Interviewer: The target is a toxin from Actinomycetota, or possibly one domain of it: MAIEWATSADKHGIDRDDALHAIENAVYVEQEFDEPRVPGHSKPWLFIGPPRTLGGPLLEVMVEIVPPRGMVVFHVMQARQKHLDRMKDQP

The starting binder is a nanobody: EVQLVESGGGLVQPGRSLTLSCAASGFFLSDLLSGWYRQAPGKQRELVAAILSRYLFYADSVKGRFTISRDNAKNSIYLQMNSLRPEDTALYYCAASDPKSDEEYWGQGTQVTVSS

The predicted pose of the binder on its target:
């Protein structure tokens, strides 16, 4: 399977369809924005994007590449101000 | 009815290039996570490159040398492999999955052999 959903991705009760919508329609993407969460994993990507509901609050979604299995979504929640602030600082 | 068919593999010398193709039928690649995996003899299958929406992902071992692309009109994905090395020798598989479900599709594989 090319995408896996870590248990941590479900902690905040966000529907996976909304997380995927946020990735596909992201208004902000930052590659390798933080240190790897686990030794041997890649640096994660941050996506900030809308849910399927028009006008809904932006979501933050974090994804890493984990050989050999592929891509893992490990964090999904309503976007926090500290990550929204990154959108103002992007070059 | 649902198929992924790889092509473009072969025997090439180190430093040369190959383009792999994967044509899908029975479903649309544009709606799916799709990409390329490879498996060398005695090793586990590993992700080489993937496309989700407009986002491209690569294994560290191929970054800067391989390029994945998608042609929605032909319902196909491609892998441009440049600066090939002997360690790229493997059976290359096209794969696709619906990121919302457990459904995944695999091709039969196309062999790439890099040797002098």

Where do they meet?

Designer: Numbering sequentially along each chain, with no antibody scheme, the binder's CDR2 loop covers target strand residues Trp45, Phe47, Ile65 and Met71. CDR1 and CDR3 meet the target's N-terminus, Met1 to Ile3, and a target helix contributes Leu20, Ile23 and Glu24. All structures and binding effects here are computed, not measured, and may be mistaken.

Interviewer: Does editing the binder with Ser53Lys and Phe57Val compromise recognition of the target?

Designer: Yes, predicted recognition is compromised, so the start remains our reference, the best design so far. Binder Phe57 rests against target Trp45, Ile65 and Met71, while Ser53 grazes target Glu24. Valine may be too small for that hydrophobic patch, but the variant has no reliable pose to interpret.

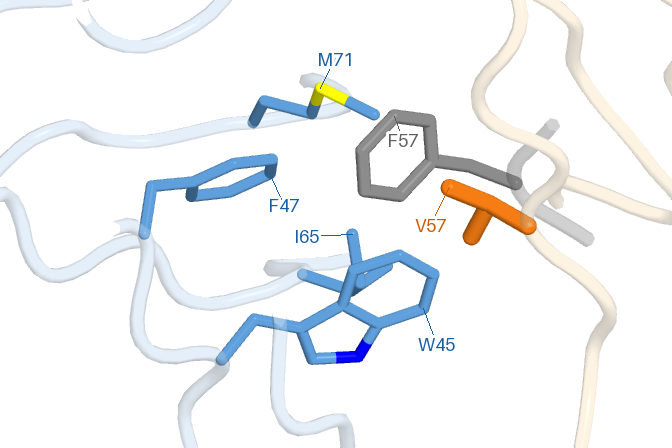
Phe57Val near target Trp45, Ile65 and Met71, with the old side chain gray, the new orange and target residues blue. In every panel, a dashed line is a polar contact in that particular model; only those that persist from model to model count as bonds in the text.

Interviewer: Would you expect Ser53Val, Ser97Tyr and Lys100Thr to loosen the binder's hold?

Designer: Yes, the modelled hold loosens. In the reference, Lys100 lies against target Asp17 and Leu20, and both serines make only glancing contact. The variant cannot be placed confidently, so the cause stays open.

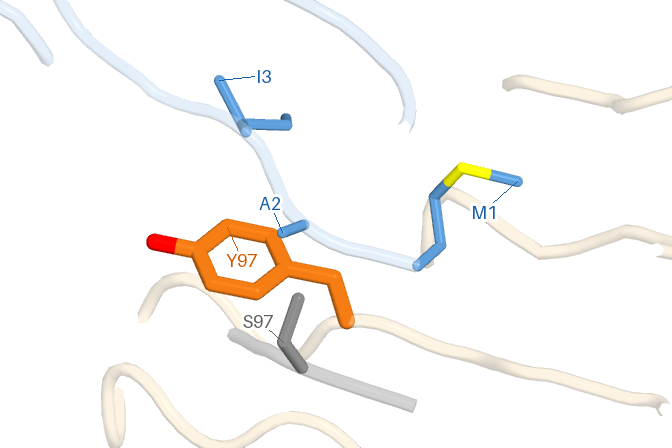
Ser97Tyr beside target Met1, Ala2 and Ile3.

Interviewer: For binding, is the Leu56Pro, Phe57Trp and Ser97Tyr variant an improvement or a regression?

Designer: A predicted improvement, and the new reference. Trp57 keeps target Trp45 and Ile65 and trades Met71 for Pro67. Tyr97 reaches target Ile3, while Pro56 only skims the surface. Larger rings plausibly bury more nonpolar area, but the whole pose shifts, so no single edit earns the credit.

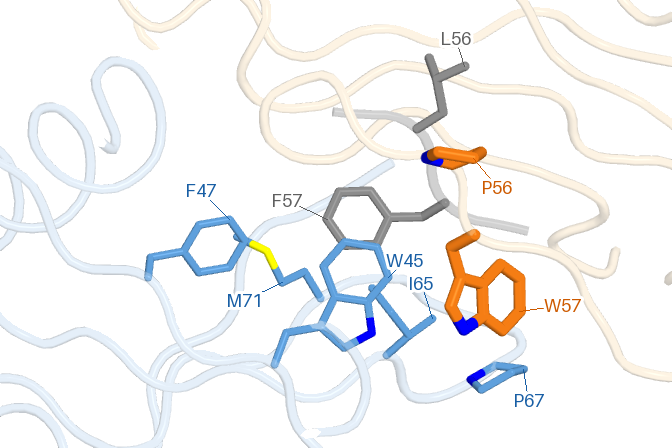
Phe57Trp and Leu56Pro near target Trp45, Ile65, Pro67 and Met71.

Interviewer: Do Ser34Ala, Leu52Ile and Ser53Val make the association less stable?

Designer: No, it is computed to be far more stable, and this becomes the reference. Ile52 retains target Trp45, Phe47 and Met71 and adds Ile65. Val53 stays against target Ile23, giving up serine's backbone hydrogen bond there and its contact with target Phe47. Ala34, like serine, brushes target Met1. A closer hydrophobic fit may explain the combined gain.

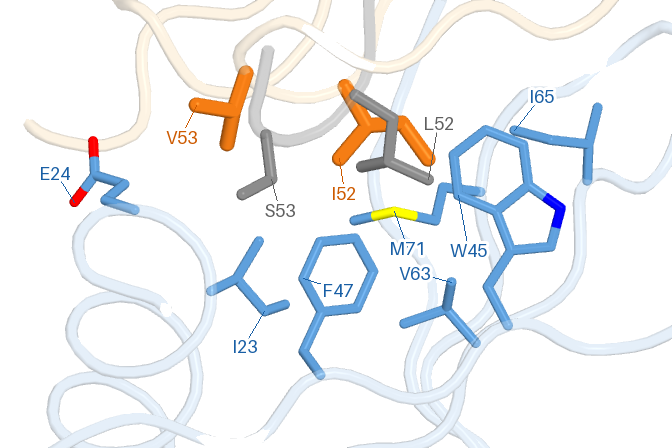
Leu52Ile and Ser53Val among target Ile23, Trp45, Phe47, Ile65 and Met71.

Interviewer: Say whether Ala34Val, Ala95Gly and Glu104Leu raise binding.

Designer: They don't; predicted binding falls sharply. Leu104 keeps target Ala2 but loses glutamate's packing and hydrogen bond with target Met1. Binder positions 34 and 95 also lose their light touch on that methionine, suggesting a poorly held N-terminus.

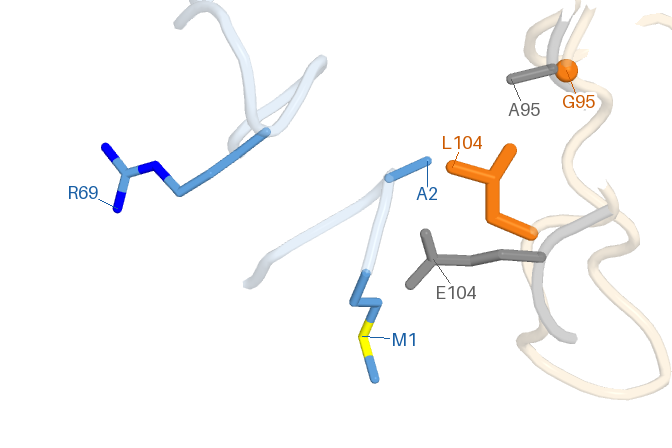
Glu104Leu and Ala95Gly near target Met1, Ala2 and Arg69.

Interviewer: Do Trp57Tyr and Tyr97Phe compromise recognition?

Designer: Yes, predicted recognition suffers. Tyr57 still meets target Trp45 and Ile65 but lacks tryptophan's hydrogen bond to target Ser42 and contact with Pro67. Phe97 keeps target Ile3, so I suspect position 57 more.

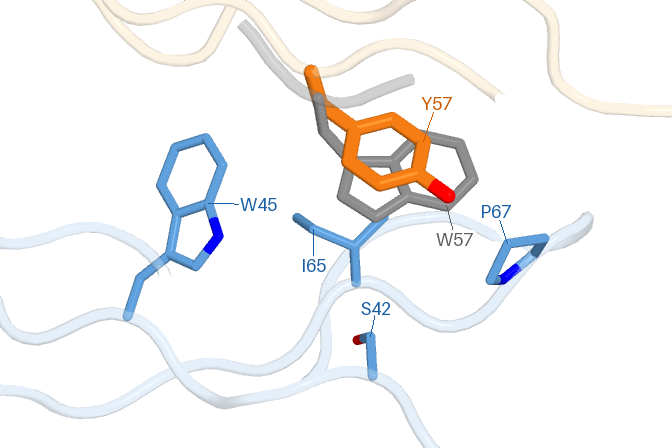
Trp57Tyr with target Ser42, Trp45, Ile65 and Pro67.

Interviewer: Would you expect Leu32Lys and Glu104Val to loosen the hold?

Designer: Yes, the modelled hold loosens greatly. Leu32 nestles among target Ile3, Leu20, Ile23 and Glu24, whereas lysine finds no lasting contact, perhaps because its charge suits that mostly nonpolar patch poorly. Val104 also loses the hydrogen bond to target Met1's backbone.

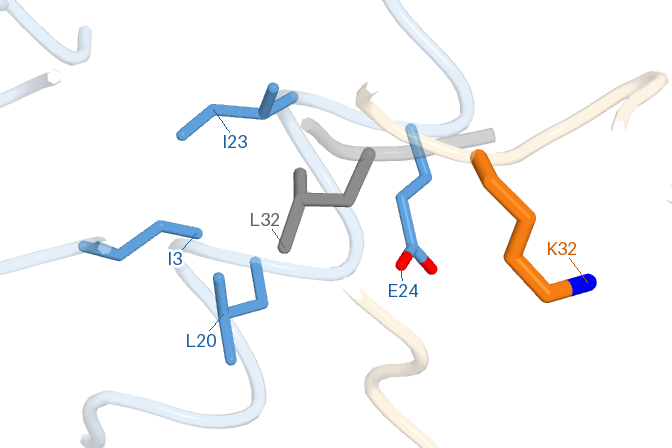
Leu32Lys with target Ile3, Leu20, Ile23 and Glu24.

Interviewer: Is Leu29His with Asp102Glu an improvement or a regression over the reference?

Designer: An improvement in predicted binding, so both edits join the reference. Neither position touches the target steadily, before or after. Elsewhere, binder Leu33 gains target Ala2 and Ile3, and binder Tyr55 gains target Phe47. The effect may be indirect; the contacts don't show how it arises.

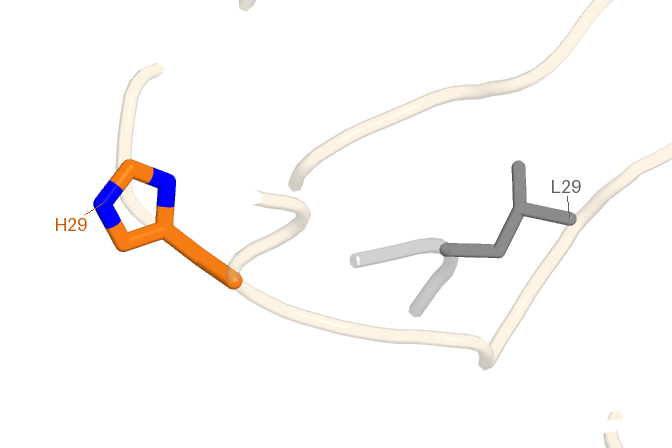
Leu29His, with the old binder overlaid on the new pose and no target residue near enough to draw.

Interviewer: Do Trp57Met and Tyr97Trp make the association less stable?

Designer: Yes, much less stable in the prediction. Met57 loses target Ser42 and Pro67, and Trp97 loses target Met1, which Tyr97 reaches in this reference. Flexible methionine can mimic neither tryptophan's broad ring nor its hydrogen bond donor, though either edit could contribute.

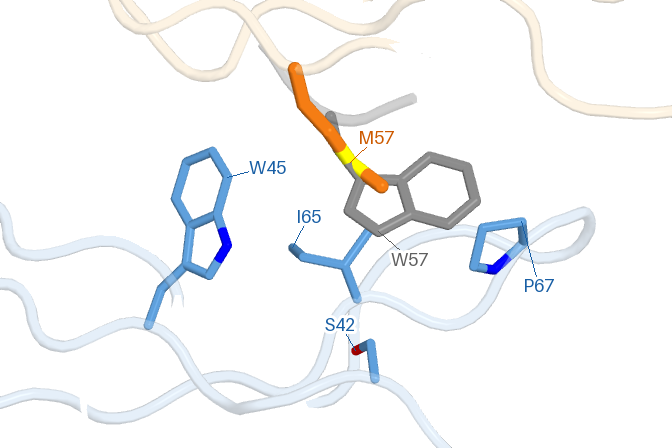
Trp57Met beside target Ser42, Trp45, Ile65 and Pro67.

Interviewer: Say whether His29Phe, Leu32Ile and Trp57Tyr raise binding.

Designer: They don't; computed binding drops steeply. Ile32 keeps target Glu24 but loses Ile3 and Leu20, suggesting that leucine's shape matters as well as its hydrophobicity. Tyr57 again misses target Ser42 and Pro67, and binder position 29 still makes no lasting contact.

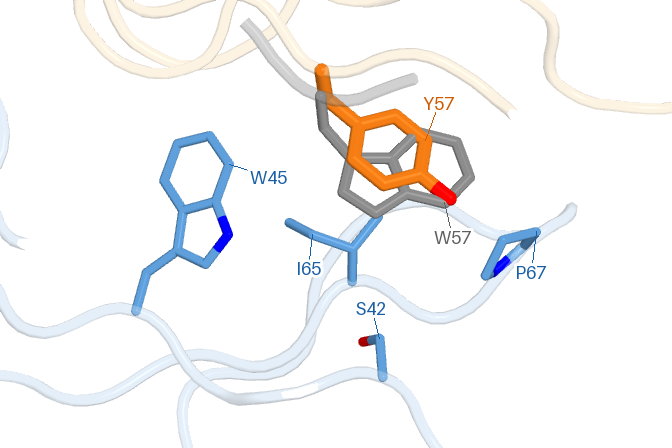
Trp57Tyr near target Ser42, Trp45, Ile65 and Pro67.

Interviewer: Do Trp57Leu, Ala96His and Glu104Ile compromise recognition?

Designer: Yes, predicted recognition is badly compromised. Leu57 retains only target Trp45 and Ile65. Ile104 touches target Met1, but its side chain cannot form glutamate's hydrogen bond, and His96 loses alanine's faint contact there. The missing polar links may account for part of the drop.

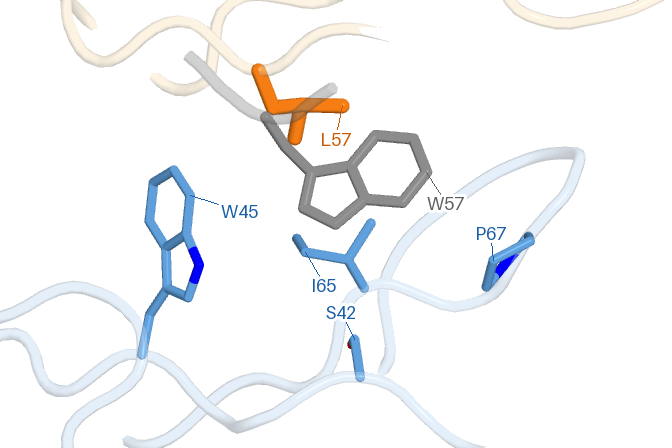
Trp57Leu with target Ser42, Trp45, Ile65 and Pro67.

Interviewer: Would you expect Ile52Leu, Trp57Met and Tyr97Phe to loosen the hold?

Designer: Yes, I expect a far looser hold. Leu52 exchanges target Trp45 and Ile65 for Ile23, Met57 exchanges target Ser42 and Pro67 for Met71, and Phe97 loses target Ile3. All are hydrophobic, so that property alone seems insufficient here.

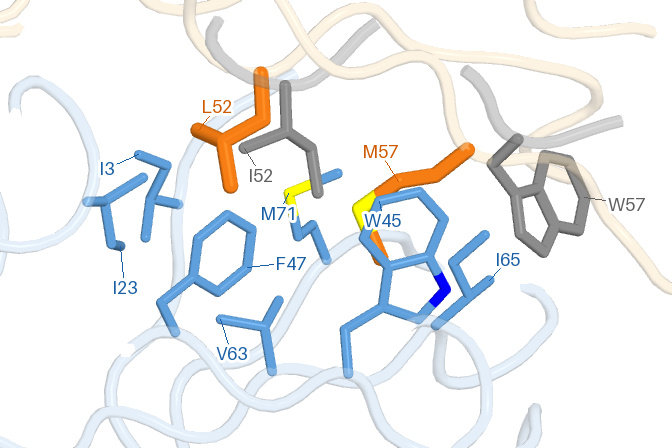
Ile52Leu and Trp57Met among target Ile23, Trp45, Phe47, Ile65 and Met71.

Interviewer: Is the His29Ser, Tyr97Phe and Pro99Thr variant an improvement or a regression?

Designer: Neither; predicted binding is on par, and the reference stays. Phe97 loses target Met1 but keeps Ala2 and Ile3. Thr99 meets target Leu20 as proline does, and Ser29, like histidine, has no steady partner. Binder Tyr97's hydroxyl looks dispensable in this combination.

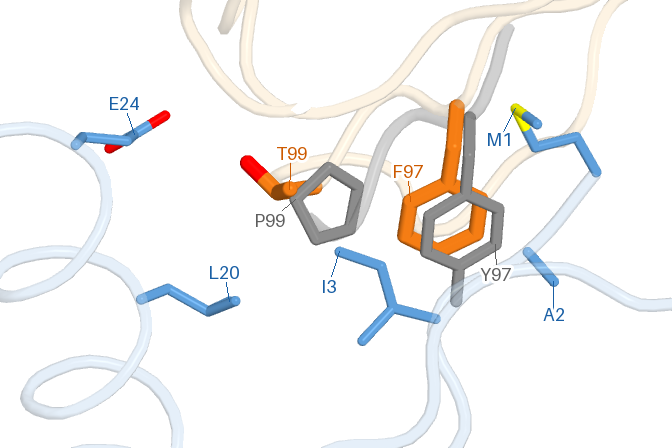
Tyr97Phe and Pro99Thr near target Met1, Ala2, Ile3 and Leu20.

Interviewer: Do Ala34Ser, Pro56Thr and Tyr97Phe make the association less stable?

Designer: Yes, modelled stability falls. Thr56 loses the hydrogen bond from proline's backbone to target Gln31, while Ser34 and Phe97 preserve their positions' contacts. Proline's rigidity may help shape CDR2, although that same bond disappears in the previous trial without a net penalty.

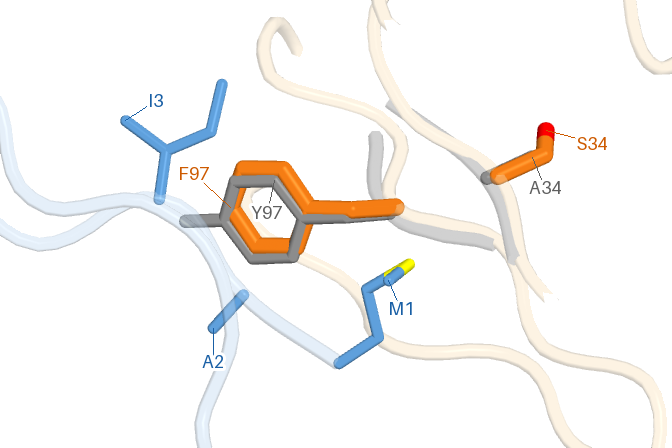
Tyr97Phe and Ala34Ser beside target Met1, Ala2 and Ile3.

Interviewer: Say whether Leu33Ile, Ala95Met and Tyr97Leu raise binding.

Designer: They don't; they greatly lower predicted binding. Ile33 loses target Ala2, and Leu97 keeps only target Ile3. Met95 presses against target Met1 more than alanine does, but apparently cannot make up for the thinner coverage of the N-terminus.

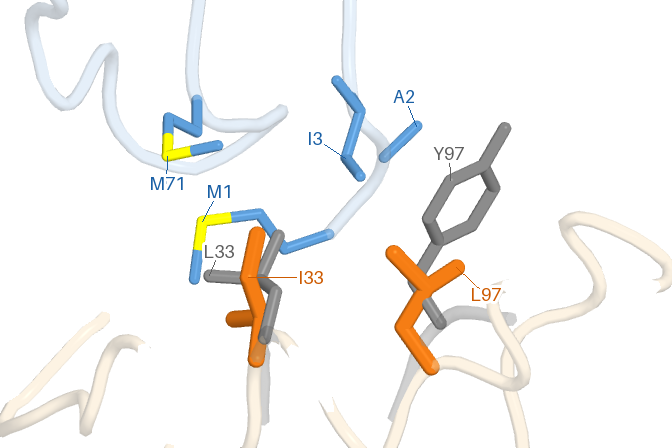
Leu33Ile and Tyr97Leu with target Met1, Ala2, Ile3 and Met71.

Interviewer: Do Gly35Ala, Ile52Leu and Tyr55Ile compromise recognition?

Designer: Yes, severely, according to the prediction. Ala35 gains packing against target Met1, but Leu52 again swaps target Ile65 for Ile23, and Ile55 swaps target Phe47 for Gln31. Binder Trp57 also loses its bond to target Ser42, suggesting a disturbed fit across CDR2.

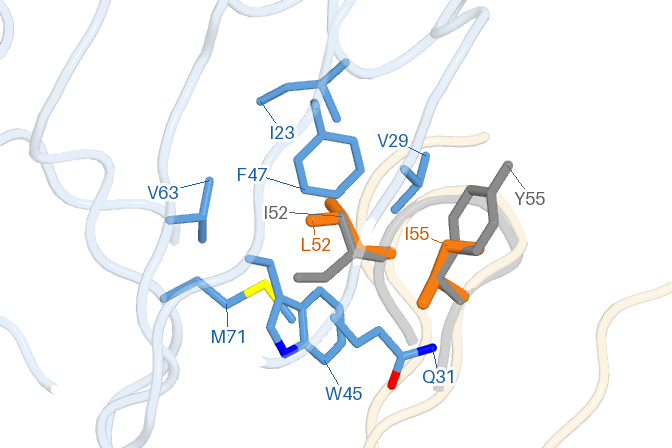
Ile52Leu and Tyr55Ile among target Ile23, Val29, Gln31, Trp45 and Phe47.

Interviewer: Would you expect Phe28Ser, Ser30Thr and Arg54Lys to loosen the hold?

Designer: No, the predicted hold is about the same, and the reference stands. Thr30 drops serine's hydrogen bond to target Glu24, which may therefore be worth little. Binder positions 28 and 54 have no persistent contact in either version.

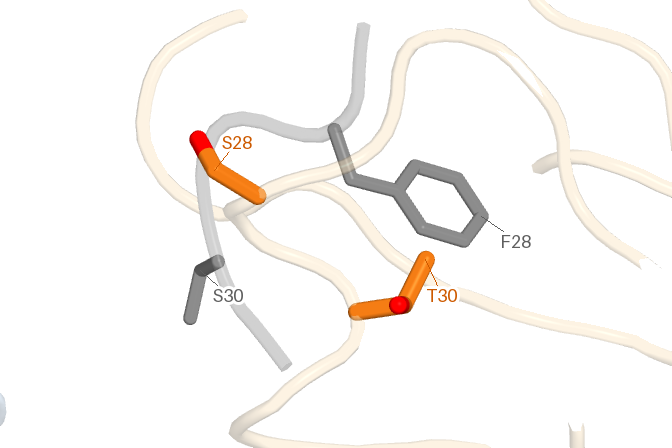
Ser30Thr and Phe28Ser, with the old binder overlaid on the new pose and no target residue near enough to draw.

Interviewer: Is the Val53Tyr, Ala95Phe and Tyr97Trp variant an improvement or a regression?

Designer: A large predicted regression. Tyr53 leaves target Ile23 and bonds to Glu24's backbone, Phe95 meets target Met1, and Trp97 trades target Met1 for Leu20. Meanwhile binder Leu33, Tyr37 and Leu47 lose packing against target Met71, Pro68 and Pro67, respectively. The added bulk may wedge those surfaces apart.

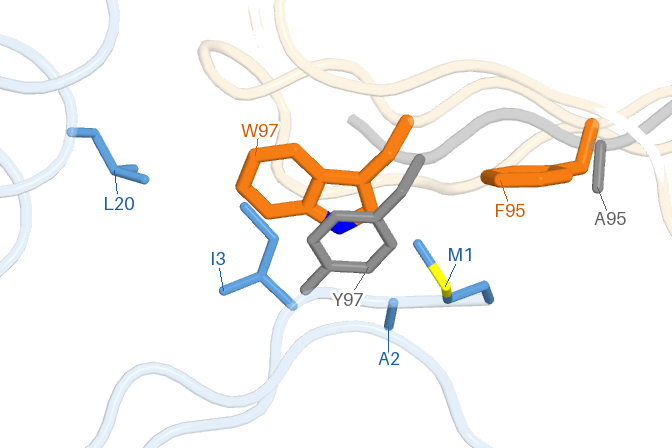
Tyr97Trp and Ala95Phe near target Met1, Ala2, Ile3 and Leu20.

Interviewer: Which design comes out best overall?

Designer: The reference carrying Leu29His, Ser34Ala, Leu52Ile, Ser53Val, Leu56Pro, Phe57Trp, Ser97Tyr and Asp102Glu. It has a confidently modelled interface and is predicted to bind far better than the start: EVQLVESGGGLVQPGRSLTLSCAASGFFHSDLLAGWYRQAPGKQRELVAAIIVRYPWYADSVKGRFTISRDNAKNSIYLQMNSLRPEDTALYYCAAYDPKSEEEYWGQGTQVTVSS

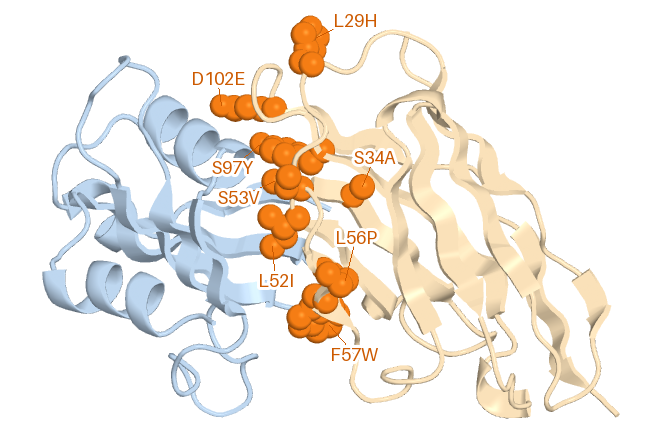
The whole complex, with the target pale blue, the binder pale orange and side chains that differ from the start as orange spheres.

Interviewer: So what does this target want from a binder?

Designer: The predictions favor closely fitted hydrophobic side chains. Over the target's strands, that means branched Ile52, aromatic Tyr55 and Trp57 in the binder, with Val53 and Pro56 alongside. Of the residues tried at 57, only tryptophan is seen reaching target Ser42 and Pro67.

Around the target's N-terminus and helix, they favor binder Leu32 and Leu33, tyrosine or possibly phenylalanine at 97, small residues at 34 and 95, and Glu104 bonding to target Met1's backbone. The binder's framework adds Tyr37 against target Pro68, Leu47 against target Pro67, and a salt bridge from Lys63 to target Glu32. Binder positions 28, 30, 54 and 99 look more tolerant.

Because edits come in groups, these preferences are inferences: Ser53Val and Ser97Tyr each appear in both losing and winning combinations. Still, the predictions argue against replacing the binder's Trp57, putting lysine at 32, interchanging leucine and isoleucine at 32, 33 or 52 in this design, making 104 hydrophobic, or crowding 53, 95 and 97 with larger rings together.